Adenylate kinase is the enzyme that shuttles phosphate between adenine nucleotides, and the target here is a bacterial version of it.

The target sequence: MERIVVIGTSCSGKTTFAREFAKILDIEHIELDALYWEPNWKVRDSEQFKSLVESRTNKARWIVDGNYSMVRDILWLRATTIIWLNYAFPIVLYRAIVRSFKRSMTKEVLFSGNQESFRRSFLSKESIILWVINTHSENRRRYSSLLSSASAKLIEFKTTNETKKFLKNLML

The binder is a 79-residue miniprotein built from three helices. It begins as this sequence: GPDFKKAYEIMESTLKIVKIVAKLLPNVPVFKILANIFKKYMKKLKKVETDEEFYKMLDEMYKDFDEAEEKLFEWADKQ

Predicted structure:
Amino acid sequence: MERIVVIGTSCSGKTTFAREFAKILDIEHIELDALYWEPNWKVRDSEQFKSLVESRTNKARWIVDGNYSMVRDILWLRATTIIWLNYAFPIVLYRAIVRSFKRSMTKEVLFSGNQESFRRSFLSKESIILWVINTHSENRRRYSSLLSSASAKLIEFKTTNETKKFLKNLML
Amino acid sequence: GPDFKKAYEIMESTLKIVKIVAKLLPNVPVFKILANIFKKYMKKLKKVETDEEFYKMLDEMYKDFDEAEEKLFEWADKQ
Repeated sequence: MERIVVIGTSCSGKTTFAREFAKILDIEHIELDALYWEPNWKVRDSEQFKSLVESRTNKARWIVDGNYSMVRDILWLRATTIIWLNYAFPIVLYRAIVRSFKRSMTKEVLFSGNQESFRRSFLSKESIILWVINTHSENRRRYSSLLSSASAKLIEFKTTNETKKFLKNLML
Repeated sequence: GPDFKKAYEIMESTLKIVKIVAKLLPNVPVFKILANIFKKYMKKLKKVETDEEFYKMLDEMYKDFDEAEEKLFEWADKQ
């Protein structure tokens, strides 16, 4: 396992998993969201985003987390392994509710005012929860279809215990 | 400092959503646990007087979220 793509919904814990796995393997962790977003919630130019991904993943060993369609051909062609965090709907929904609550507390209670007006123009906590409810099975179906034609080795985790056991066994 | 009234409003609106989810998914016990967490901390928040008490309460609430999530994982493994 040398070039690894970690995918899952935004509330799957994919970034935390990828970070921990990268530490165990002593390799670079590349968070696609960190390349996609510029400061102040500005979306990076698409050609610049593709160029950054191309240059950062043109080497022998790396872990990437995220699944942006515009860079999928680059990443999935190069990957030796794709890890899919495919947790059950109640887990994803629980995490979406708690994450949305924590974000609202941070933005509206702890840092009240300026940032709140920006964010409400695009997403609300209710929108994120409804998005998870409406898209979960379609996302699982889409990932299953895409993965069936991928040449990389697939590792699918359906529970967090499987994910934890995988990491623990690597430490042994 | 933190806006305690706004915090209560966010907890209240989230509790309304969690109650609906608990009714739609009655076989998933974590959503009832989550509703009870919100009820508990809405009650505690009414007694909070200082910013330090608020941050301590919030830490406790987030730990309760973590404990509930572990119960959800245990439940899911048995399905």

The binder's helix 1 lies along the target's F101, S104, M105 and E108, with I10 at the center of that contact. Helix 2 brings V30, F31 and L34 to the target's P90, L93, Y94 and I97. Helix 3 spans the site: F54 and L58 sit near M105, F65 reaches F101 and K102, L72 covers P90, I91 and Y94, and the C-terminal end arrives at T160 and N161. Most of this is greasy contact, with charged pairs such as binder E69 and target R95 at the rim.

Everything below, structures and outcomes alike, is computed from predicted complexes and not measured in a lab. Each design is built from the strongest one so far, called the parent, and its mutations carry forward only if it is predicted to beat that parent.

The first design carries V28->I, Y55->F, A68->L and F73->M. In the parent, V28 touches the target's P90, Y55 touches L110, A68 only grazes Y94, and F73 rests on I91 and T160. Swap in all four and the binder is predicted to end up binding just like the parent, which stays as it was. I28 and F55 keep their contacts and L68 gains a fuller one with Y94, while M73 keeps T160 but lets go of I91. These are mostly apolar-for-apolar trades, which probably explains the small effect.

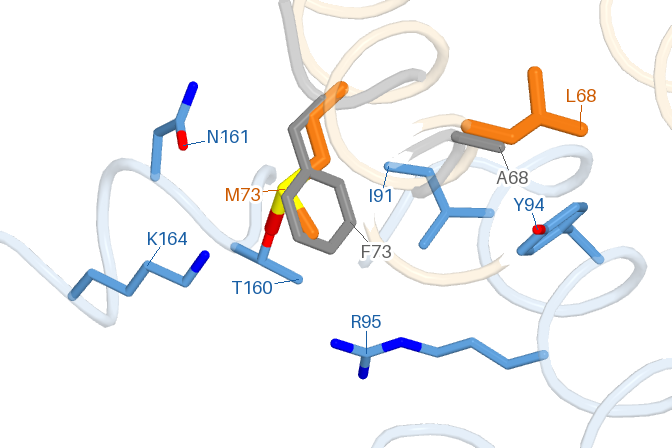
F73->M and A68->L near the target's I91, Y94 and T160, with the old side chains in gray, the new ones in orange and the target's residues in blue. Only one of the repeated predictions is pictured each time, with dashes for its possible hydrogen bonds; some don't hold up in repeat predictions, and the text doesn't count them.

Next come K6->S, M11->P, V28->S and E69->I. K6 leans on the target's E108 and V109, M11 on F101 and V28 on P90, while E69 touches Y94 and forms a salt bridge with R95. In simulations of the complex, this variant is predicted to bind far less favorably than the parent, which is kept. The model no longer settles on a reliable placement, so there are no new contacts to read. Proline disrupts helices, and M11 sits inside helix 1, so M11->P is a likely contributor, though nothing here isolates it.

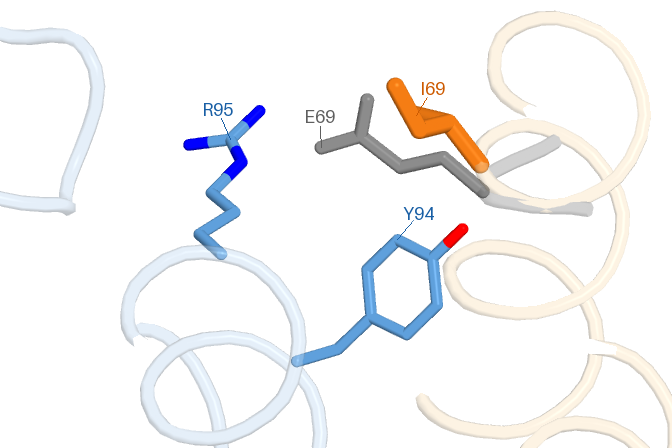
E69->I beside the target's Y94 and R95, with the variant laid onto the earlier design's pose.

Another design combines P2->V, N27->S, E53->Q and F73->I. P2 only brushes the target's V109 and L110, N27 and E53 have no lasting contact with it, and F73 sits on I91 and T160. Built from the parent, this variant is predicted to be neither stronger nor weaker, so nothing carries forward. I73 holds on to T160 but not I91, A68 now meets Y94, and E70 loses a salt bridge with K164. Three of the four positions have little contact to lose, which fits the flat result.

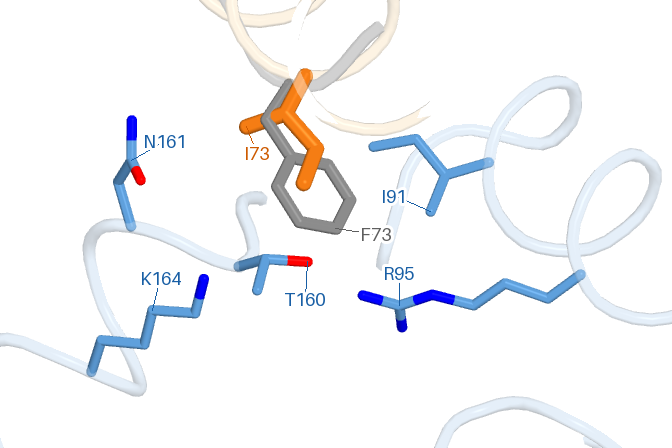
F73->I near the target's I91, T160 and N161.

L34->M, Y62->L and E69->A come together next. L34, on helix 2, touches the target's Y94. On helix 3, Y62 covers F101 and K102, and E69 pairs with R95 while touching Y94. With these mutations, the binder is predicted to hold the target just as the parent does, and the parent stays. M34 adds I97, L62 keeps only K102, and A69 keeps Y94 without the salt bridge. The charge pair therefore looks dispensable in this combination, perhaps because the apolar contacts around it persist.

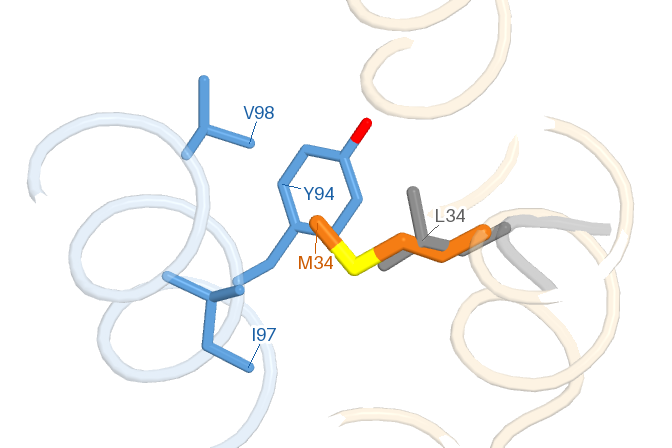
L34->M near the target's Y94, I97 and V98.

The following design has I10->S, L72->A and W75->F. I10 is buried against the target's F101, S104, M105 and E108, L72 covers P90, I91 and Y94, and W75 touches P90. Swap these in and the binder is expected to end up level with the parent, which remains. S10 keeps just a hydrogen bond to S104, A72 skims I91, and F75 has no lasting contact. Losing this much apolar surface would normally be expected to cost something, and the contacts don't explain why it doesn't here.

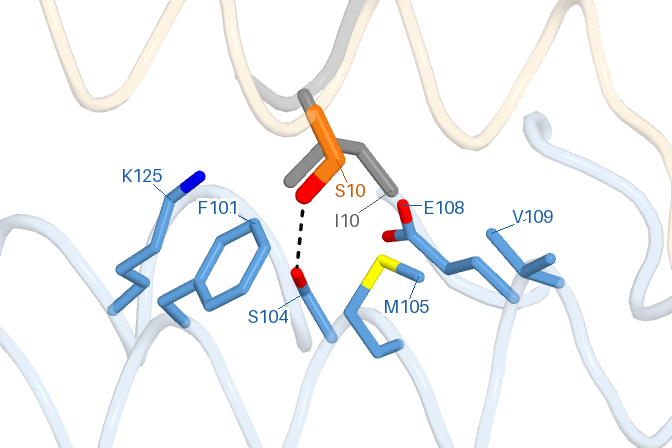
I10->S near the target's F101, S104, M105 and E108.

I10->L, T14->V and F38->M all fall around the target's F101. I10 also reaches S104, M105 and E108, while T14 and F38 touch F101 alone. In simulations with the target, the variant is predicted to bind as favorably as the parent, and the parent is unchanged. L10 gives up only E108, and V14 and M38 stay on F101. F101 is a broad aromatic surface, and it plausibly accepts several apolar shapes.

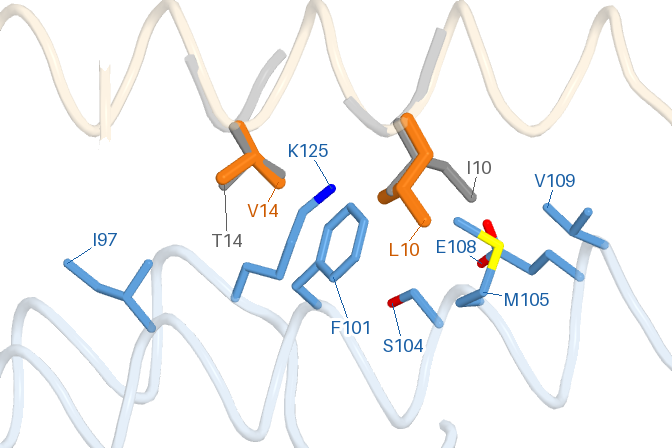
I10->L and T14->V near the target's F101, S104, M105 and E108.

I20->E, F73->N, E74->D and D77->E come next. I20 and E74 have no lasting contact with the target, F73 sits on I91 and T160, and D77 touches N161. Built from the parent, this variant is the stronger binder by prediction, so all four mutations carry forward. N73 now hydrogen-bonds with T160, including its backbone, and still touches I91. D74 hydrogen-bonds with N161, and E77 with both T159 and N161. The likely reason is that polar side chains suit this polar patch, though the gain belongs to the group.

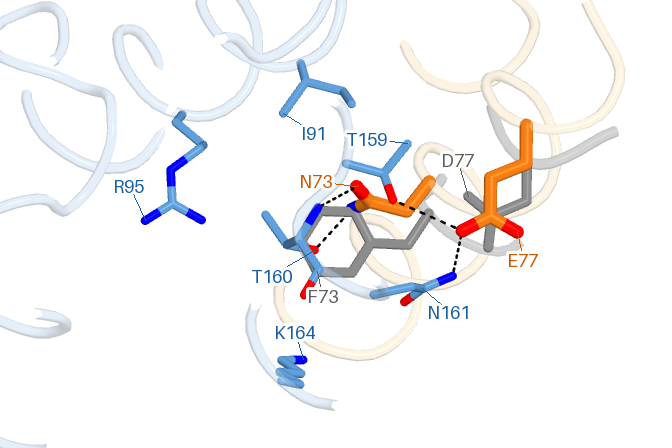
F73->N and D77->E near the target's T159, T160 and N161.

On that new parent, the mutations are T14->I, A68->M and N73->L. T14 touches the target's F101, A68 touches Y94, and N73 has its hydrogen bonds to T160 along with contacts to I91 and T159. With all three in place, the binder is predicted to hold the target more loosely, and the parent stays. I14 and M68 keep their contacts, but L73 is left with I91 alone, and D74 and E77 lose hydrogen bonds nearby. Leucine's side chain cannot hydrogen-bond, so N73->L is the likely weak point.

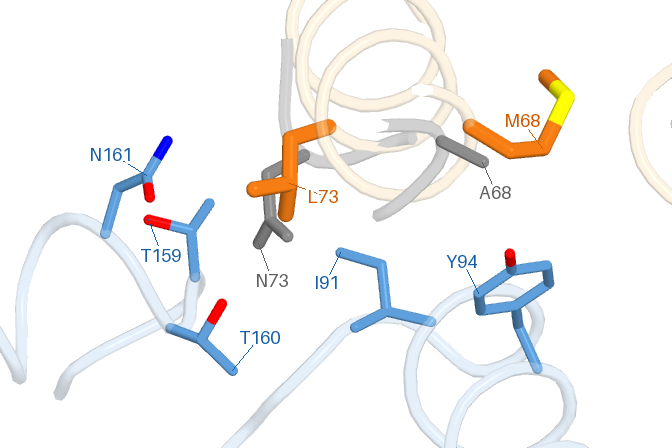
N73->L and A68->M near the target's I91, Y94, T159 and T160.

V30->I, F31->V, Y55->L and A68->W follow. On helix 2, V30 touches the target's Y94, and F31 covers L93, Y94 and I97. On helix 3, Y55 meets L110 and A68 meets Y94. Swap them in and the binder is predicted to end up about as strong as the parent, which is kept. I30 spreads over P90, L93 and Y94 while V31 loses lasting contact, so the larger neighbor may cover for the smaller one. L55 and W68 make only slight contact.

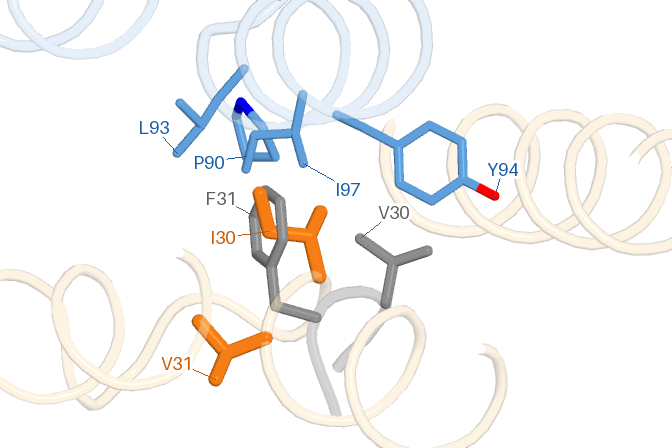
V30->I and F31->V near the target's P90, L93, Y94 and I97.

The next four are D3->E, I17->T, F65->I and A76->V. D3 only grazes the target's V109, I17 lies by K125 and E126, and A76 skims I91. F65 touches V98 and F101, and its backbone hydrogen-bonds to Y94. In simulations of the complex, this variant is predicted to bind more favorably than the parent, so all four carry forward. I65 keeps the backbone bond and now rests on Y94 and V98, V76 gains I91 and T159, and T17 brushes I129. Valine's extra apolar surface may help at 76, but no single mutation can claim the gain.

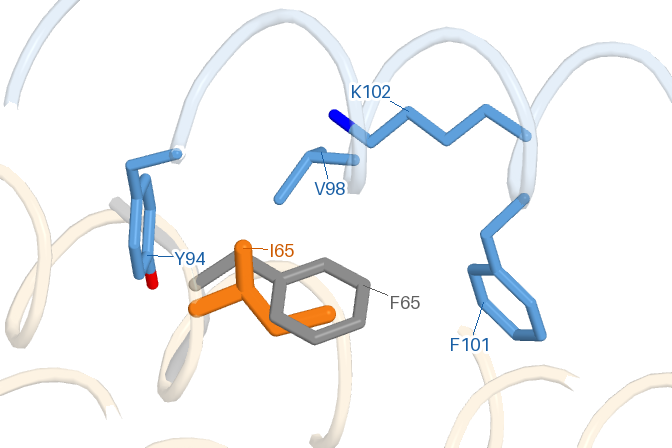
F65->I near the target's Y94, V98, F101 and K102.

V21->A, E53->Q and K63->Q are next. V21, on helix 1, touches the target's L93 and I129, while E53 and K63 have no steady contact. Built from the new parent, this variant is predicted to be neither stronger nor weaker, so the parent keeps V21. A21 only skims L93, I97 and I129, but T17 picks up I97, L24 picks up F89 and L25 picks up P90. Those new contacts may offset the smaller side chain.

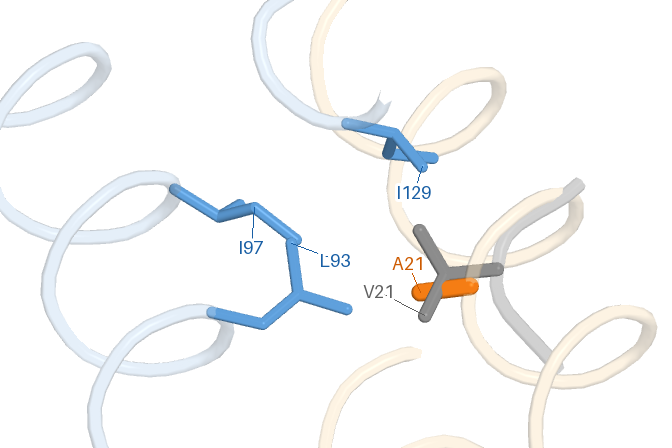
V21->A near the target's L93, I97 and I129.

A7->M, V18->I, V30->A and L72->Y arrive together. A7 touches the target's M105 and V109, V18 skims I97, V30 rests on Y94, and L72 covers P90, I91 and Y94. With these in place, the binder is predicted to grip the target more loosely, and the parent stays. M7 and I18 gain contact and A30 keeps Y94, but Y72 loses Y94, and Y55, L58 and N73 each drop a contact. Tyrosine is bulkier and more polar than leucine, which may suit this apolar spot poorly, though the four changes are not separated.

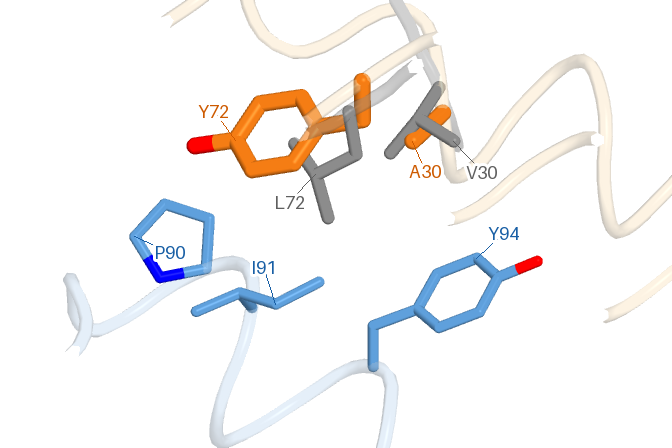
L72->Y and V30->A near the target's P90, I91 and Y94.

V21->A returns, now with M61->F and D74->N. V21 touches the target's L93 and I129, M61 touches F101, and D74 hydrogen-bonds with N161. Swap in the three and the binder is predicted to end up stronger, so all three carry forward. A21 brings the same rearrangement as before, with T17, L24 and L25 gaining contacts. F61 stays on F101 and N74 keeps its bond to N161. V21->A made no clear difference in its earlier company, so M61->F or D74->N may matter more, and an aromatic ring against F101 is a plausible fit.

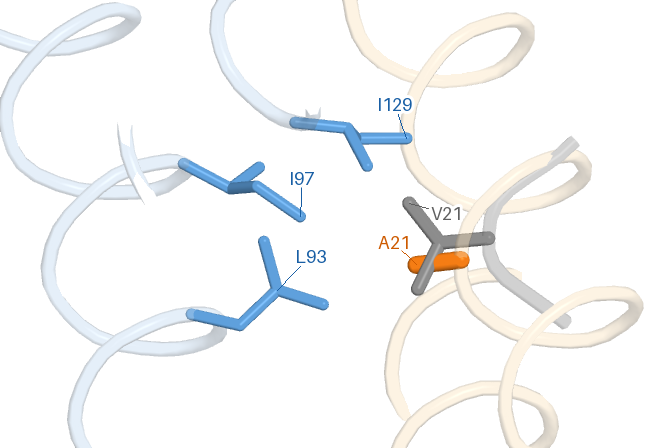
V21->A, in the design that also carries M61->F and D74->N, near the target's L93, I97 and I129.

I10->V, A21->N and L72->P are tested on that parent. I10 rests on the target's F101, S104, M105 and E108, A21 skims L93, I97 and I129, and L72 covers P90, I91 and Y94. In simulations with the target, the variant is predicted to bind less favorably than the parent, which is kept. V10 holds every contact of I10, and N21 still only skims its neighbors. P72, however, loses all three of its partners and merely grazes N161. Proline fits poorly inside a helix, so L72->P is the likeliest problem.

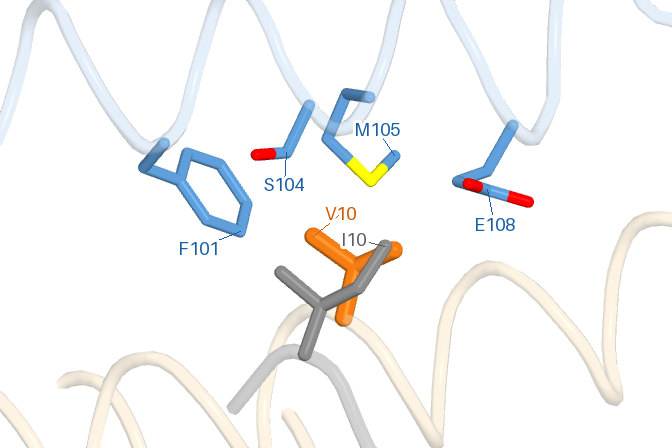
I10->V near the target's F101, S104, M105 and E108.

A7->S, F31->W, E69->L and L72->Y come next. A7 touches the target's M105, F31 covers P90, L93 and Y94, E69 pairs with R95 and touches Y94, and L72 covers P90, I91 and Y94. Built from the parent, this variant is by prediction much the weaker binder, and the parent stays. S7 keeps M105 and W31 even adds I97, but L69 has no salt bridge, Y72 again loses Y94, and N73 gives up I91 and its bond to the T160 backbone. The weakened polar contact at N73 may contribute, but the size of the drop can't be pinned on one change.

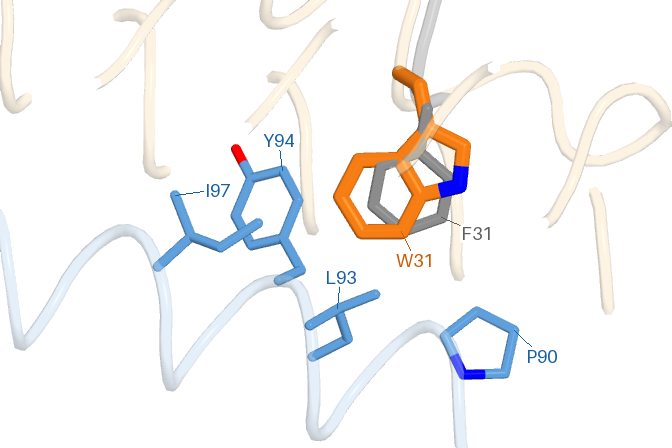
F31->W near the target's P90, L93, Y94 and I97.

The next set is T17->L, E20->I, I65->L and E77->D. T17 touches the target's I97 and I129, and E20 skims I129. I65 rests on Y94 and V98 with its backbone bonded to Y94, and E77 hydrogen-bonds with T159 and N161. With these mutations, the binder is predicted to hold the target more loosely, so the parent remains. L17 makes lighter contact, I20 settles on I129, L65 shifts to F101 with its backbone bond intact, and D77 keeps both hydrogen bonds. The contacts offer no clear culprit.

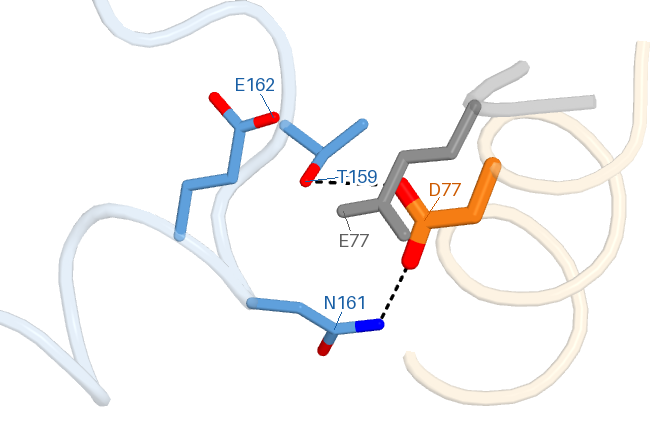
E77->D near the target's T159, N161 and E162.

K6->Y, A7->Y, T14->G and Y62->F follow. K6 sits against the target's E108, A7 against M105, T14 against F101, and Y62 against F101 and K102. Swap them in and the binder is predicted to end up on a par with the parent, which is unchanged. Y6 grazes S104, Y7 stays on M105, and G14 has no side chain to offer F101. F62 keeps both partners, so tyrosine's hydroxyl seems unimportant at that position.

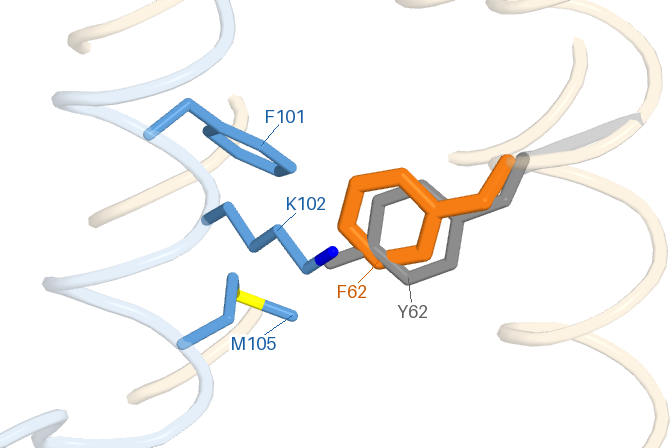
Y62->F near the target's F101, K102 and M105.

Another design has K6->L, E20->L, L25->F and F61->Q. K6 sits against the target's E108, E20 skims I129, L25 touches F89 and P90, and F61 lies on F101. In simulations of the complex, the variant is predicted to bind as favorably as the parent, so none of the four is kept. L6 reaches V109, L110, Q115, F118 and R119, L20 meets I129, F25 trades P90 for L93 and I133, and Q61 stays on F101. The extra apolar contact from L6 brings no clear predicted gain, perhaps because losses elsewhere, such as F31 leaving P90, offset it.

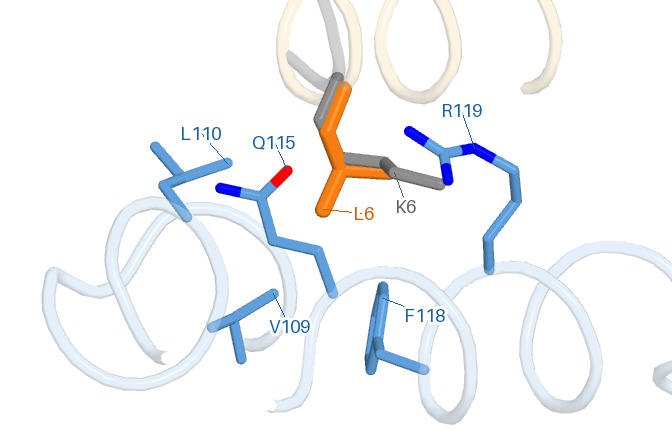
K6->L near the target's V109, L110, Q115, F118 and R119, with the old binder laid onto the new pose.

The overall best is therefore the parent that gained V21->A, M61->F and D74->N, on top of the two earlier sets of four. Its interface is predicted with confidence, and it is modelled as a far stronger binder than the starting design.

The final sequence: GPEFKKAYEIMESTLKTVKEAAKLLPNVPVFKILANIFKKYMKKLKKVETDEEFYKMLDEFYKDIDEAEEKLNNWVEKQ

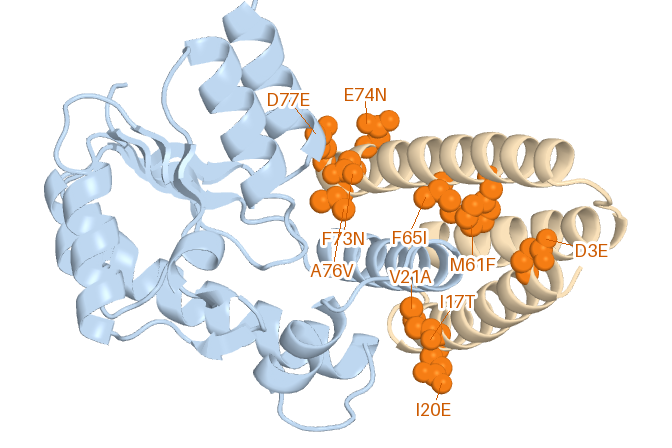
The whole final complex, with the target in pale blue, the binder in pale orange and the side chains that differ from the start as orange spheres.

So what does this target want from a binder? Along its F101 and M105, the predictions favor an apolar surface from I10, M11, T14, F38, L58 and F61. It is a forgiving surface: leucine at 10 and valine at 14 change little in combination, and even serine at 10 or glutamine at 61 appears in designs predicted to hold level.

Around P90, I91, L93 and Y94, they favor apolar side chains at V30, F31, L34, I65 and L72, with I65's backbone also bonded to Y94. Position 72 deserves the most care. Tyrosine there appears in two designs predicted to be weaker and proline in another, although alanine appears in one that holds level. The salt bridge from E69 to R95 looks optional, since alanine at 69 is tolerated in one combination.

At T159, T160 and N161, the predictions favor side chains that can hydrogen-bond: N73, N74 and E77. Leucine at 73 gives up that bonding in a design predicted to be weaker. E77 does sit close to the target's E162, which is also negative, so piling on more negative charge there looks unwise.

Above all, the predictions argue against proline within the helices, since both designs that place one there are modelled as weaker, even if other mutations came along each time. And contacts alone are a poor guide: several designs gain apolar contact without any predicted gain in binding.